The target was a PqqD family protein from Emticicia, or possibly one domain of it. Its binding site combined an exposed edge strand and the neighboring hairpin with a largely hydrophobic patch between helices. The starting design was a minibinder of 67 residues.

Target sequence: MVFYYIRAIFADLKQYIFTVQTSTFTIENLQTKVNRNDEAFMVSGLGDEAVMMNLATGDFLGLNPVAADIWELTAQQVTIEYLIEQLLEKYDIDAEVCTTETLAYLQEMQKENMLIIAG

Starting binder sequence: RREVESYGDGIYKIQRFDPDATGEEIEELIEEMAEEMLKRSSQSPERKKEVVKKLIEKAEALKAAAQ

Predicted complex (target, then binder):
């Protein structure tokens, strides 16, 4: 009972923050800190890409080069602003596109339980 | 700086591993996953099969150790 309730709170807090705050990953929330959920995944590099397995579900996921970069950059707790700055240093991409696309990737990664949102 | 217009499909599901799969079923799964990844990744089929096989072996070892 307590274990289910605690797990539901974390899932609901992600949905609750996602729903009540409407989106944790927005232009207004670039100071939000995130780190990757290391313990939930087994990951192996594939050149500049990666393949990962969700240890709870058995799902295999592929990461393209940008998603793999975000996975690596979130090995430590960082802000979304920092992620965008690092990606703009690596990729010759329009800053507004980079921002929009990074936020979208973070939303997808969160849906796959790849991220821990702190603070 | 690497030129990019947009990120594309960045996080994609390849397939789900069946924990009850036999050795032959695992080999078929590895081949199928490598083929699916060819649609999304420029890496060679051999490299993709190695990565999938390595991940499956690690996951099985972790499950065995937890028992």
């Amino acid at each position: 009972m307590v274990f289910y309730y605690i797990r539901a709170i974390f899932a609901d807090l992600k949905q609750y923050i996602f729903t009540v705050q409407t989106s944790t990953f927005t232009i207004e929330n670039l100071q939000t800190k995130v780190n990757r959920n290391d313990e939930a995944f087994m990951v192996s590099g594939l050149g500049d890409e990666a393949v990962m397995m969700n240890l709870a579900t058995g799902d295999f996921l592929g990461l393209n080069p940008v998603a793999a970069d975000i996975w690596e950059l979130t090995a430590q707790q960082v802000t979304i602003e920092y992620l965008i700055e690092q990606l703009l240093e690596k990729y010759d991409i329009d800053a507004e596109v980079c921002t929009t696309e990074t936020l979208a990737y973070l939303q997808e990664m969160q849906k796959e339980n790849m991220l821990i949102i702190a603070g | 700086r690497r030129e990019v217009e947009s990120y594309g499909d960045g996080i994609y599901k390849i397939q789900r591993f069946d924990p009850d799969a036999t050795g032959e079923e695992i080999e078929e799964l590895i081949e199928e996953m490598a083929e699916e990844m060819l649609k999304r990744s420029s890496q060679s089929p051999e490299r993709k099969k190695e990565v999938v096989k390595k991940l499956i072996e690690k996951a099985e070892a972790l499950k065995a150790a937890a028992q």

The binder's strand paired with the target's F60 and G62. Its N-terminal loop lay across the target's helices near I93 and Y105, while its own helices covered target residues M42, L46, V51, M53 and F60. All structures and outcomes here came from computation, and none was measured in the laboratory. Each trial mutated the parent, the best binder so far, and was compared with it.

Trial 1 changed I to V at position 14 and R to N at position 47. I14, on the binder's strand, lay against the target's F60, L61 and G62, while R47, in the second helix, touched target L46 and hydrogen-bonded to the backbone of G45. The pair was predicted to impair binding. The variant could not be placed reliably, and either shortened side chain might have been responsible.

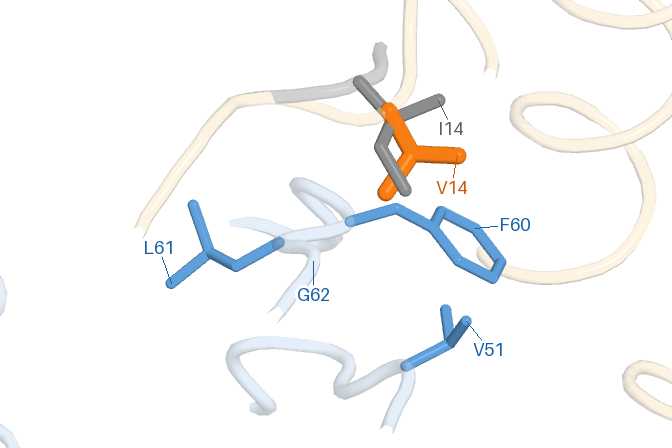
I to V at position 14 near target V51, F60, L61 and G62, with the old side chain gray, the new one orange and target residues blue. These views use one predicted model apiece and draw its polar contacts as dashes; the discussion ignores those that don't recur across predictions.

Trial 2 changed V to I at position 52, in the second helix, where valine only grazed the target's F60. This was predicted to strengthen binding greatly. Isoleucine rested against the ring, its extra carbon probably filling a gap while keeping the contact hydrophobic. The variant became the parent.

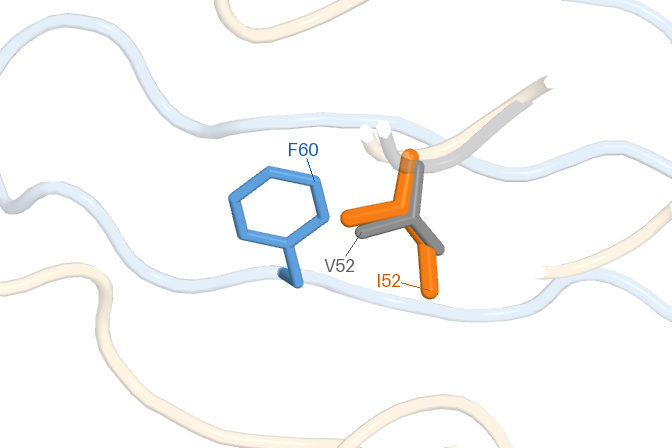
V to I at position 52 beside target F60.

Trial 3 combined K to P at position 13 with R to E at position 47. Binder K13 touched target L61, and binder R47 now just brushed target G45 and L46. The combination was computed to be highly unfavorable, and no dependable complex emerged. Proline fits poorly within a paired strand, making it a plausible cause, though the charge reversal was not tested separately.

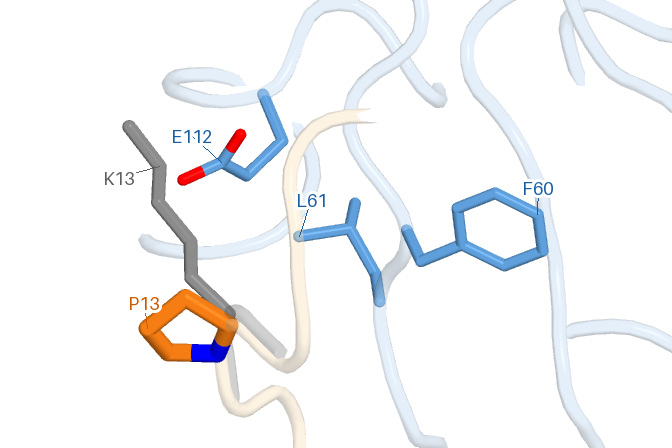
K to P at position 13 with target F60, L61 and E112.

In trial 4, M became R at position 37, where the binder's first helix met the target's V51. A large reduction in affinity was expected. Arginine found no lasting partner, and backbone hydrogen bonds to target D92 and N64 disappeared elsewhere. A charged group was probably a poor replacement for methionine against this nonpolar spot.

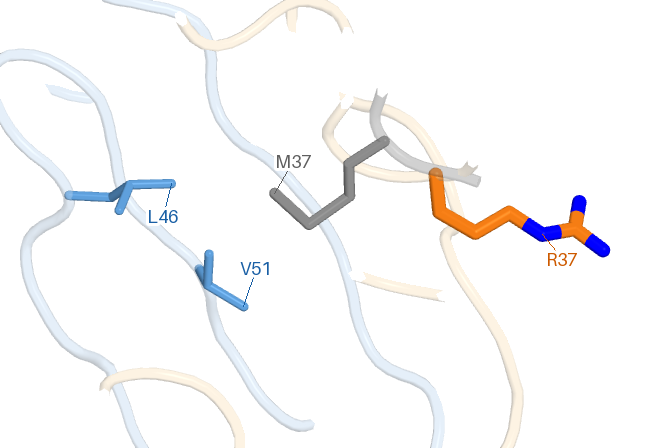
M to R at position 37 near target L46 and V51.

Trial 5 changed V to E at position 4 and K to M at position 58. V4, in the binder's N-terminal loop, nestled against target Y91 and I93 and shared a backbone hydrogen bond with D92. Binder K58 leaned on target M42. Together the mutations were predicted to weaken binding severely, leaving the binder's placement uncertain. Glutamate may have clashed with its hydrophobic and acidic surroundings, but the two effects could not be separated.

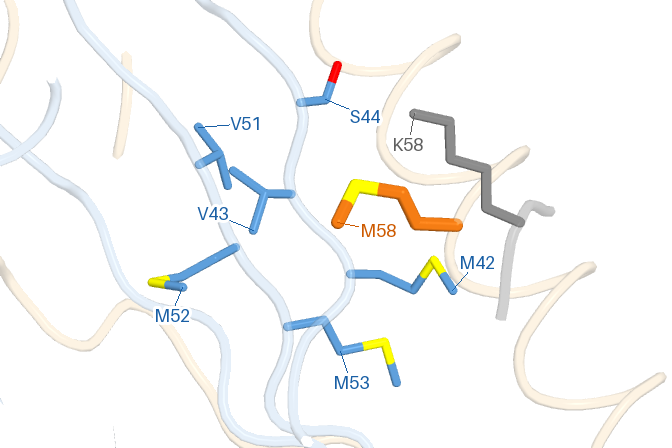
K to M at position 58 near target M42, S44 and M53, with the variant laid onto the parent's pose.

Trial 6 paired Q to N at position 43 with L to A at position 55. Q43, in a binder loop, touched target L46. Binder L55 reached from the second helix to the target's M42, V43, S44, V51, M52 and F60. The prediction was that binding would be greatly impaired. No reliable arrangement was found. Alanine would leave much of leucine's space empty, although the shorter residue at 43 might also have contributed.

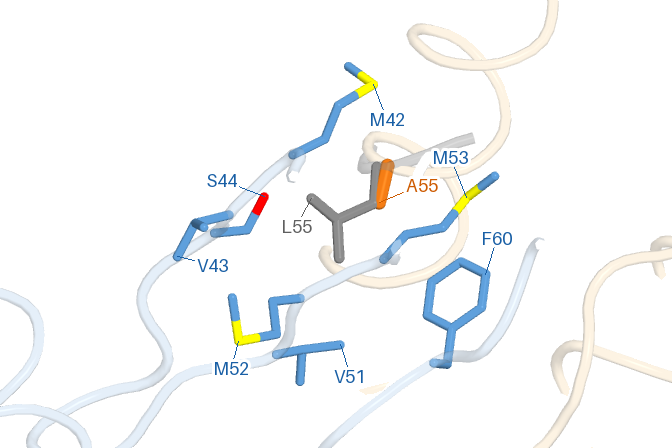
L to A at position 55 among target M42, V51, M52 and F60.

Trial 7 changed D to P at position 9 and L to M at position 55. The backbone of binder D9 hydrogen-bonded to target N64, and L55 occupied the hollow just described. This pair was computed to be strongly unfavorable. Proline kept the hydrogen bond, and methionine kept most contacts, exchanging target V43 for M53, while binder Y7 lost its backbone bond to target E101. These modest differences did not readily explain so large an effect.

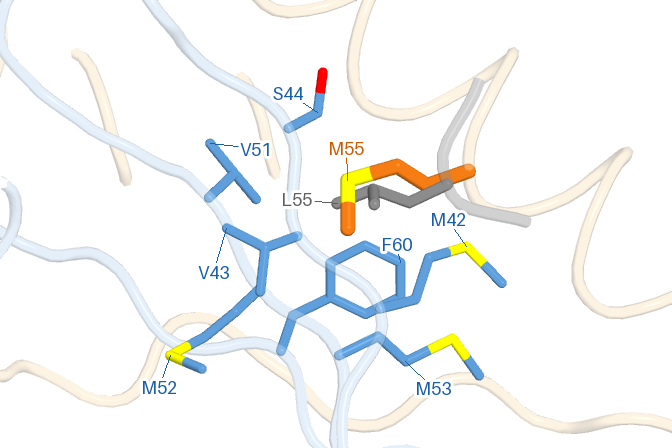
L to M at position 55 among target M42, V51, M53 and F60.

Trial 8 changed only I to V at position 14, which in this parent paired with the backbone of target F60 and touched F60 and L61. The mutation was expected to reduce affinity sharply. The binder could no longer be positioned with confidence. Since valine also suits strands, the likely cause was the loss of isoleucine's particular fit.

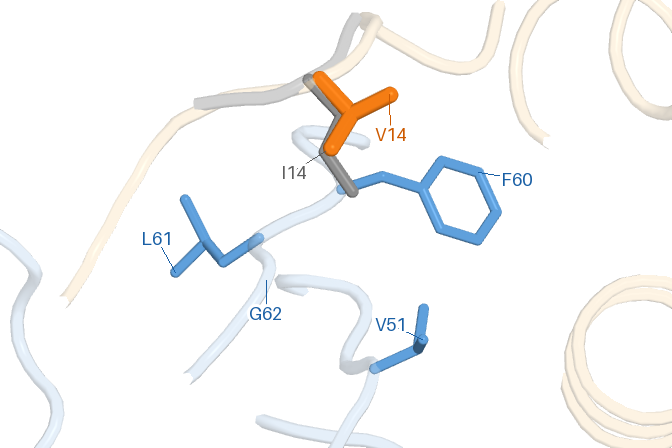
I to V at position 14 with target V51, F60, L61 and G62.

In trial 9, L became G at position 55, the residue seated between target M42, V51 and F60. Binding was predicted to weaken greatly. Glycine made only glancing contact with target M42 and M53, and the binder shifted: its first helix gained contacts, but Q15 lost its backbone bond to target F60. Removing the side chain probably took away an anchor and may also have loosened the helix.

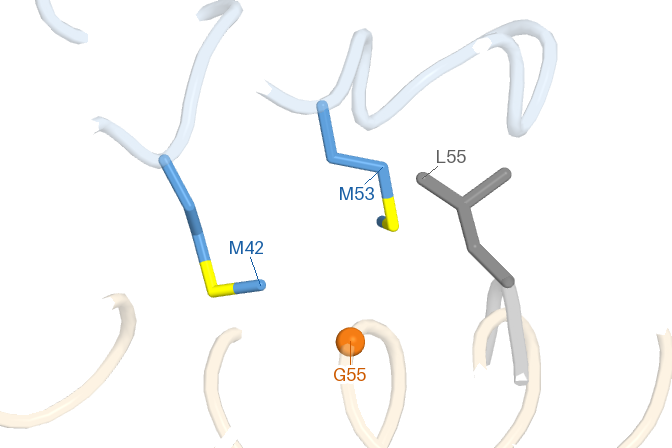
L to G at position 55 near target M42 and M53, with the old binder laid onto the new pose.

Trial 10 changed E to H at position 5 and I to Q at position 52. Binder E5 skimmed target I93 and V97, while binder I52 pressed against target F60. The result was computed to be very unfavorable, with no trustworthy placement. Putting a polar amide where added hydrophobic bulk had helped seemed the likelier cause, though histidine could not be excluded.

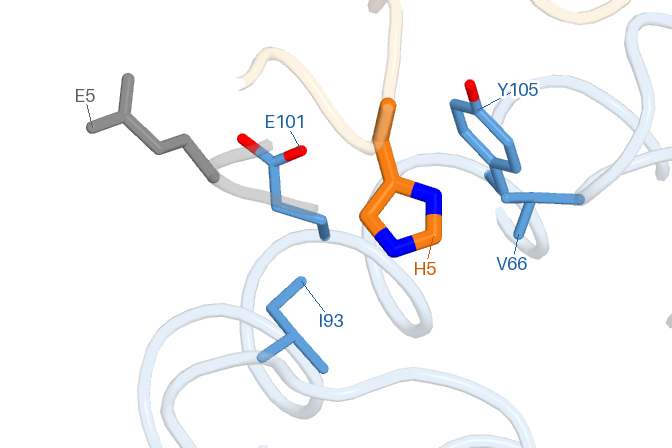
E to H at position 5 near target V66, I93, E101 and Y105, with the variant laid onto the parent's pose.

Trial 11 changed I to E at position 11 and R to Y at position 16, at opposite ends of the binder's strand. I11 contacted the target's L63, A67, Y105, E108 and M109. R16 formed a salt bridge with target D59 and a hydrogen bond to the backbone of T57. These mutations were predicted to impair binding severely, and the complex was left poorly defined. Either burying a charge or removing the salt bridge could account for that.

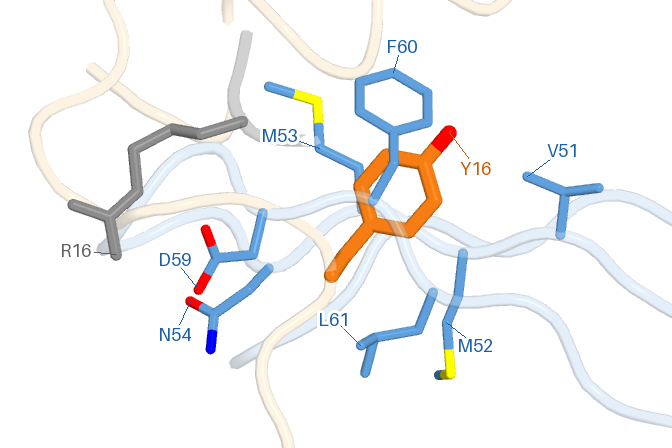
R to Y at position 16 near target D59, F60 and L61, with the variant laid onto the parent's pose.

Trial 12 changed L to W at position 55, in the hollow lined by target M42, V51, M52 and F60. A steep fall in affinity was expected, and no convincing binding arrangement appeared. The rigid indole was probably too large. Taken with the glycine result, this suggested a space closely matched to leucine.

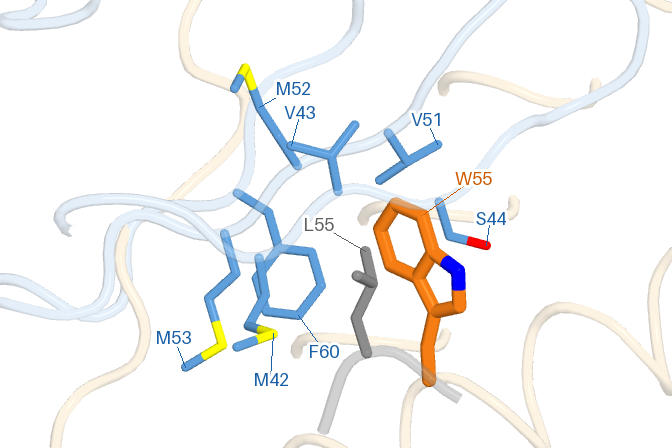
L to W at position 55 among target M42, V51, M52 and F60, with the variant laid onto the parent's pose.

In trial 13, Q became D at position 43, where glutamine had rested on the target's L46. This was computed to be highly unfavorable. Aspartate made no consistent contact. It was probably too short to cover the leucine, and its negative charge may have been repelled by target D48 and E49.

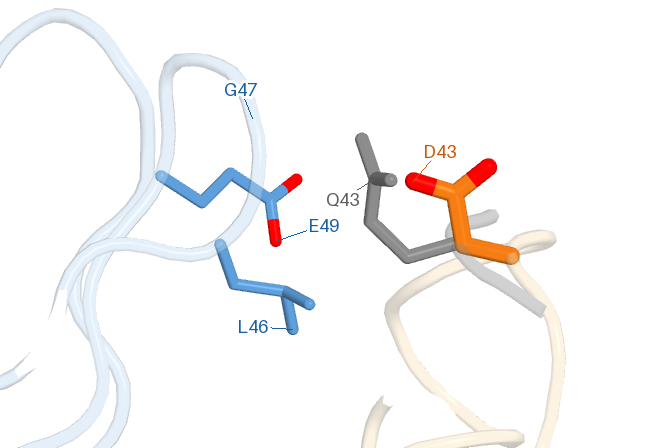
Q to D at position 43 near target L46, G47 and E49.

Trial 14 combined D to L at position 9 with M to Q at position 37. Binder D9 had its backbone bond to target N64, and binder M37 touched target V51. The pair was predicted to weaken binding considerably. Leucine preserved the backbone bond, but glutamine, like arginine earlier, lost steady contact. This supported a need for nonpolar character at 37, without ruling out a cost at 9.

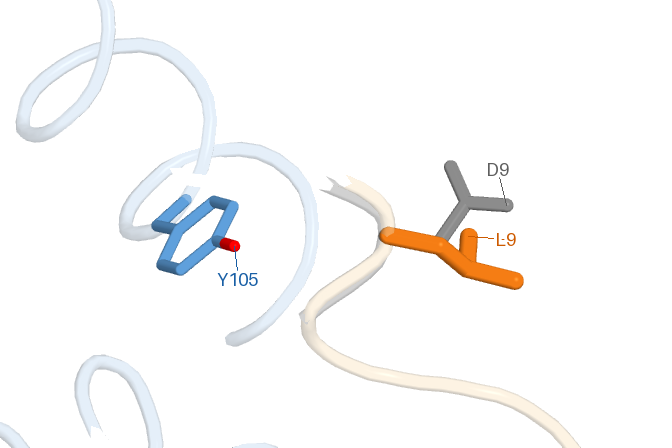
D to L at position 9 beside target Y105.

Trial 15 changed Y to F at position 7 and A to N at position 59. Binder Y7 sat among the target's V66, I93, C98, E101, T102 and Y105, hydrogen-bonding to T102, and binder A59 touched target M53. The mutations were predicted to improve binding. Phenylalanine lost T102 but reached target L87 and Y91 and kept its backbone bonds, while asparagine still touched M53. The pocket may have preferred a wholly nonpolar ring, though neither mutation was isolated. Both were carried forward.

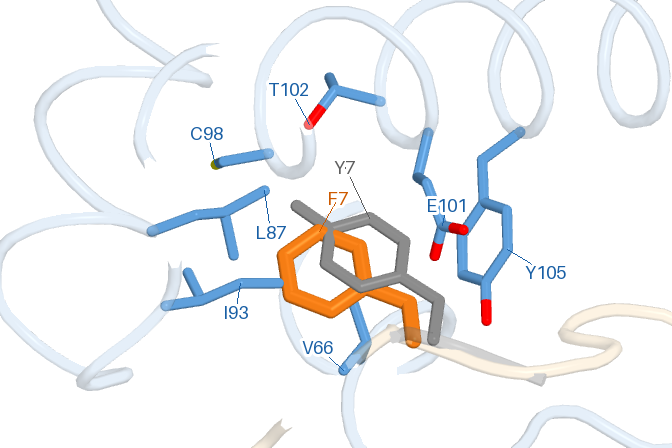
Y to F at position 7 among target V66, L87, I93, T102 and Y105.

Trial 16 changed F to L at position 17 and K to V at position 58. Binder F17 contacted target M53 and F60 and shared a backbone bond with G58, while binder K58 touched target M42. Affinity was expected to be greatly reduced. Both new residues contacted only target F60, and binder I52 lost its hold on that ring. Smaller side chains probably disturbed the surrounding hydrophobic cluster, with each one's share unknown.

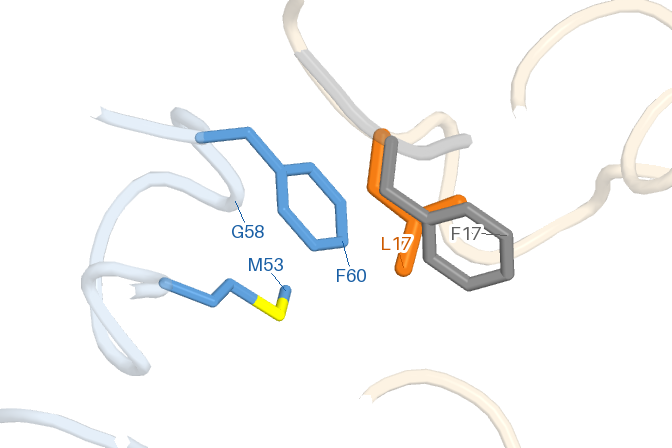
F to L at position 17 with target M53, G58 and F60.

Trial 17 changed Q to K at both position 15 and position 43. Binder Q15 paired with target F60 through its backbone, and binder Q43 touched target L46. This was expected to enhance affinity. K15 retained the backbone bond, while K43 kept L46, reached target E49 and formed a salt bridge with target D48. A long, positive side chain plausibly suited this acidic turn, in keeping with the aspartate result, although K15 may have helped too. The variant became the parent.

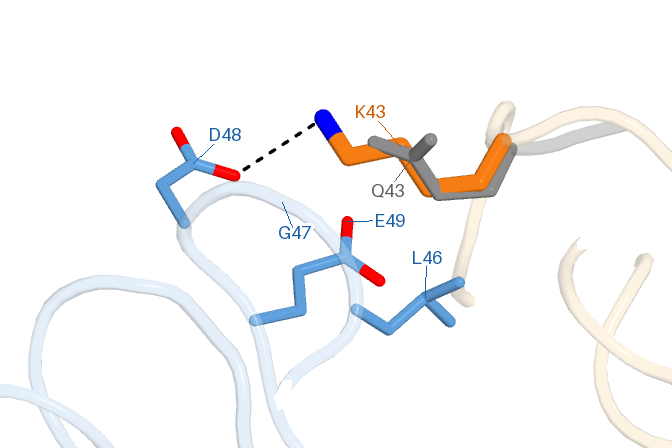
Q to K at position 43 with target L46, D48 and E49.

Trial 18 changed G to K at position 8 and I to L at position 14. The backbone of binder G8 hydrogen-bonded to target Y105, and binder I14 lay against target F60, L61 and G62. The pair was computed to be unfavorable. Lysine lost that hydrogen bond and only grazed target E101, while leucine kept the strand pairing but lost G62. The loop may have needed glycine's flexibility, or position 14 isoleucine's exact shape.

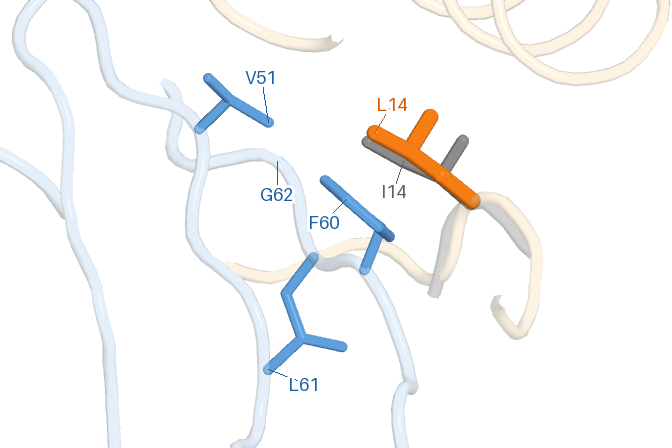
I to L at position 14 with target V51, F60, L61 and G62.

The best design overall was that of trial 17, which carried F7, K15, K43, I52 and N59. Its interface was modelled with confidence, and it was predicted to bind far more strongly than the starting design.

Final binder sequence: RREVESFGDGIYKIKRFDPDATGEEIEELIEEMAEEMLKRSSKSPERKKEVIKKLIEKNEALKAAAQ

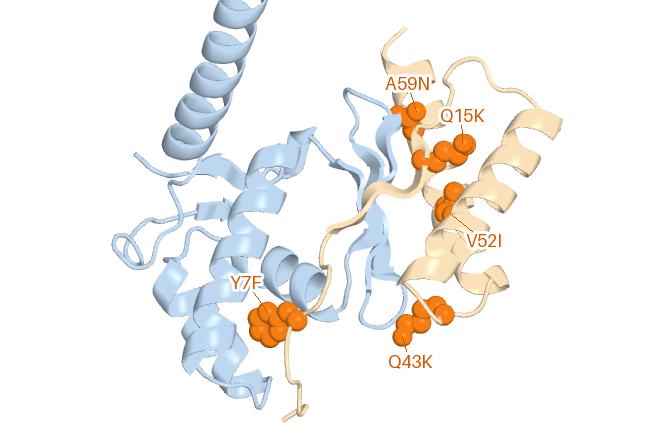
The final complex, with the target pale blue, the binder pale orange and the side chains that differ from the start as orange spheres.

The predictions favored a binder strand paired with the target's F60 and G62, surrounded by closely fitted hydrophobic side chains. The clearest preferences, from single mutations, were for isoleucine at binder positions 14 and 52, leucine at 55 and methionine at 37, together covering the target's surface around V51 and F60. Paired mutations gave more tentative support to phenylalanine at 7 in the pocket between the target's helices, phenylalanine at 17, nonpolar residues at 4 and 11, and glycine at 8. At the rim, the favored design set positive charges against the target's acids: binder R1 against D92, R16 against D59, and R2 and K43 against D48.

The predictions argued against shrinking the hydrophobic anchors, overfilling position 55, putting polar or charged groups on nonpolar contacts, and placing an acid at 43. Less certainly, they also disfavored proline within the binder's strand.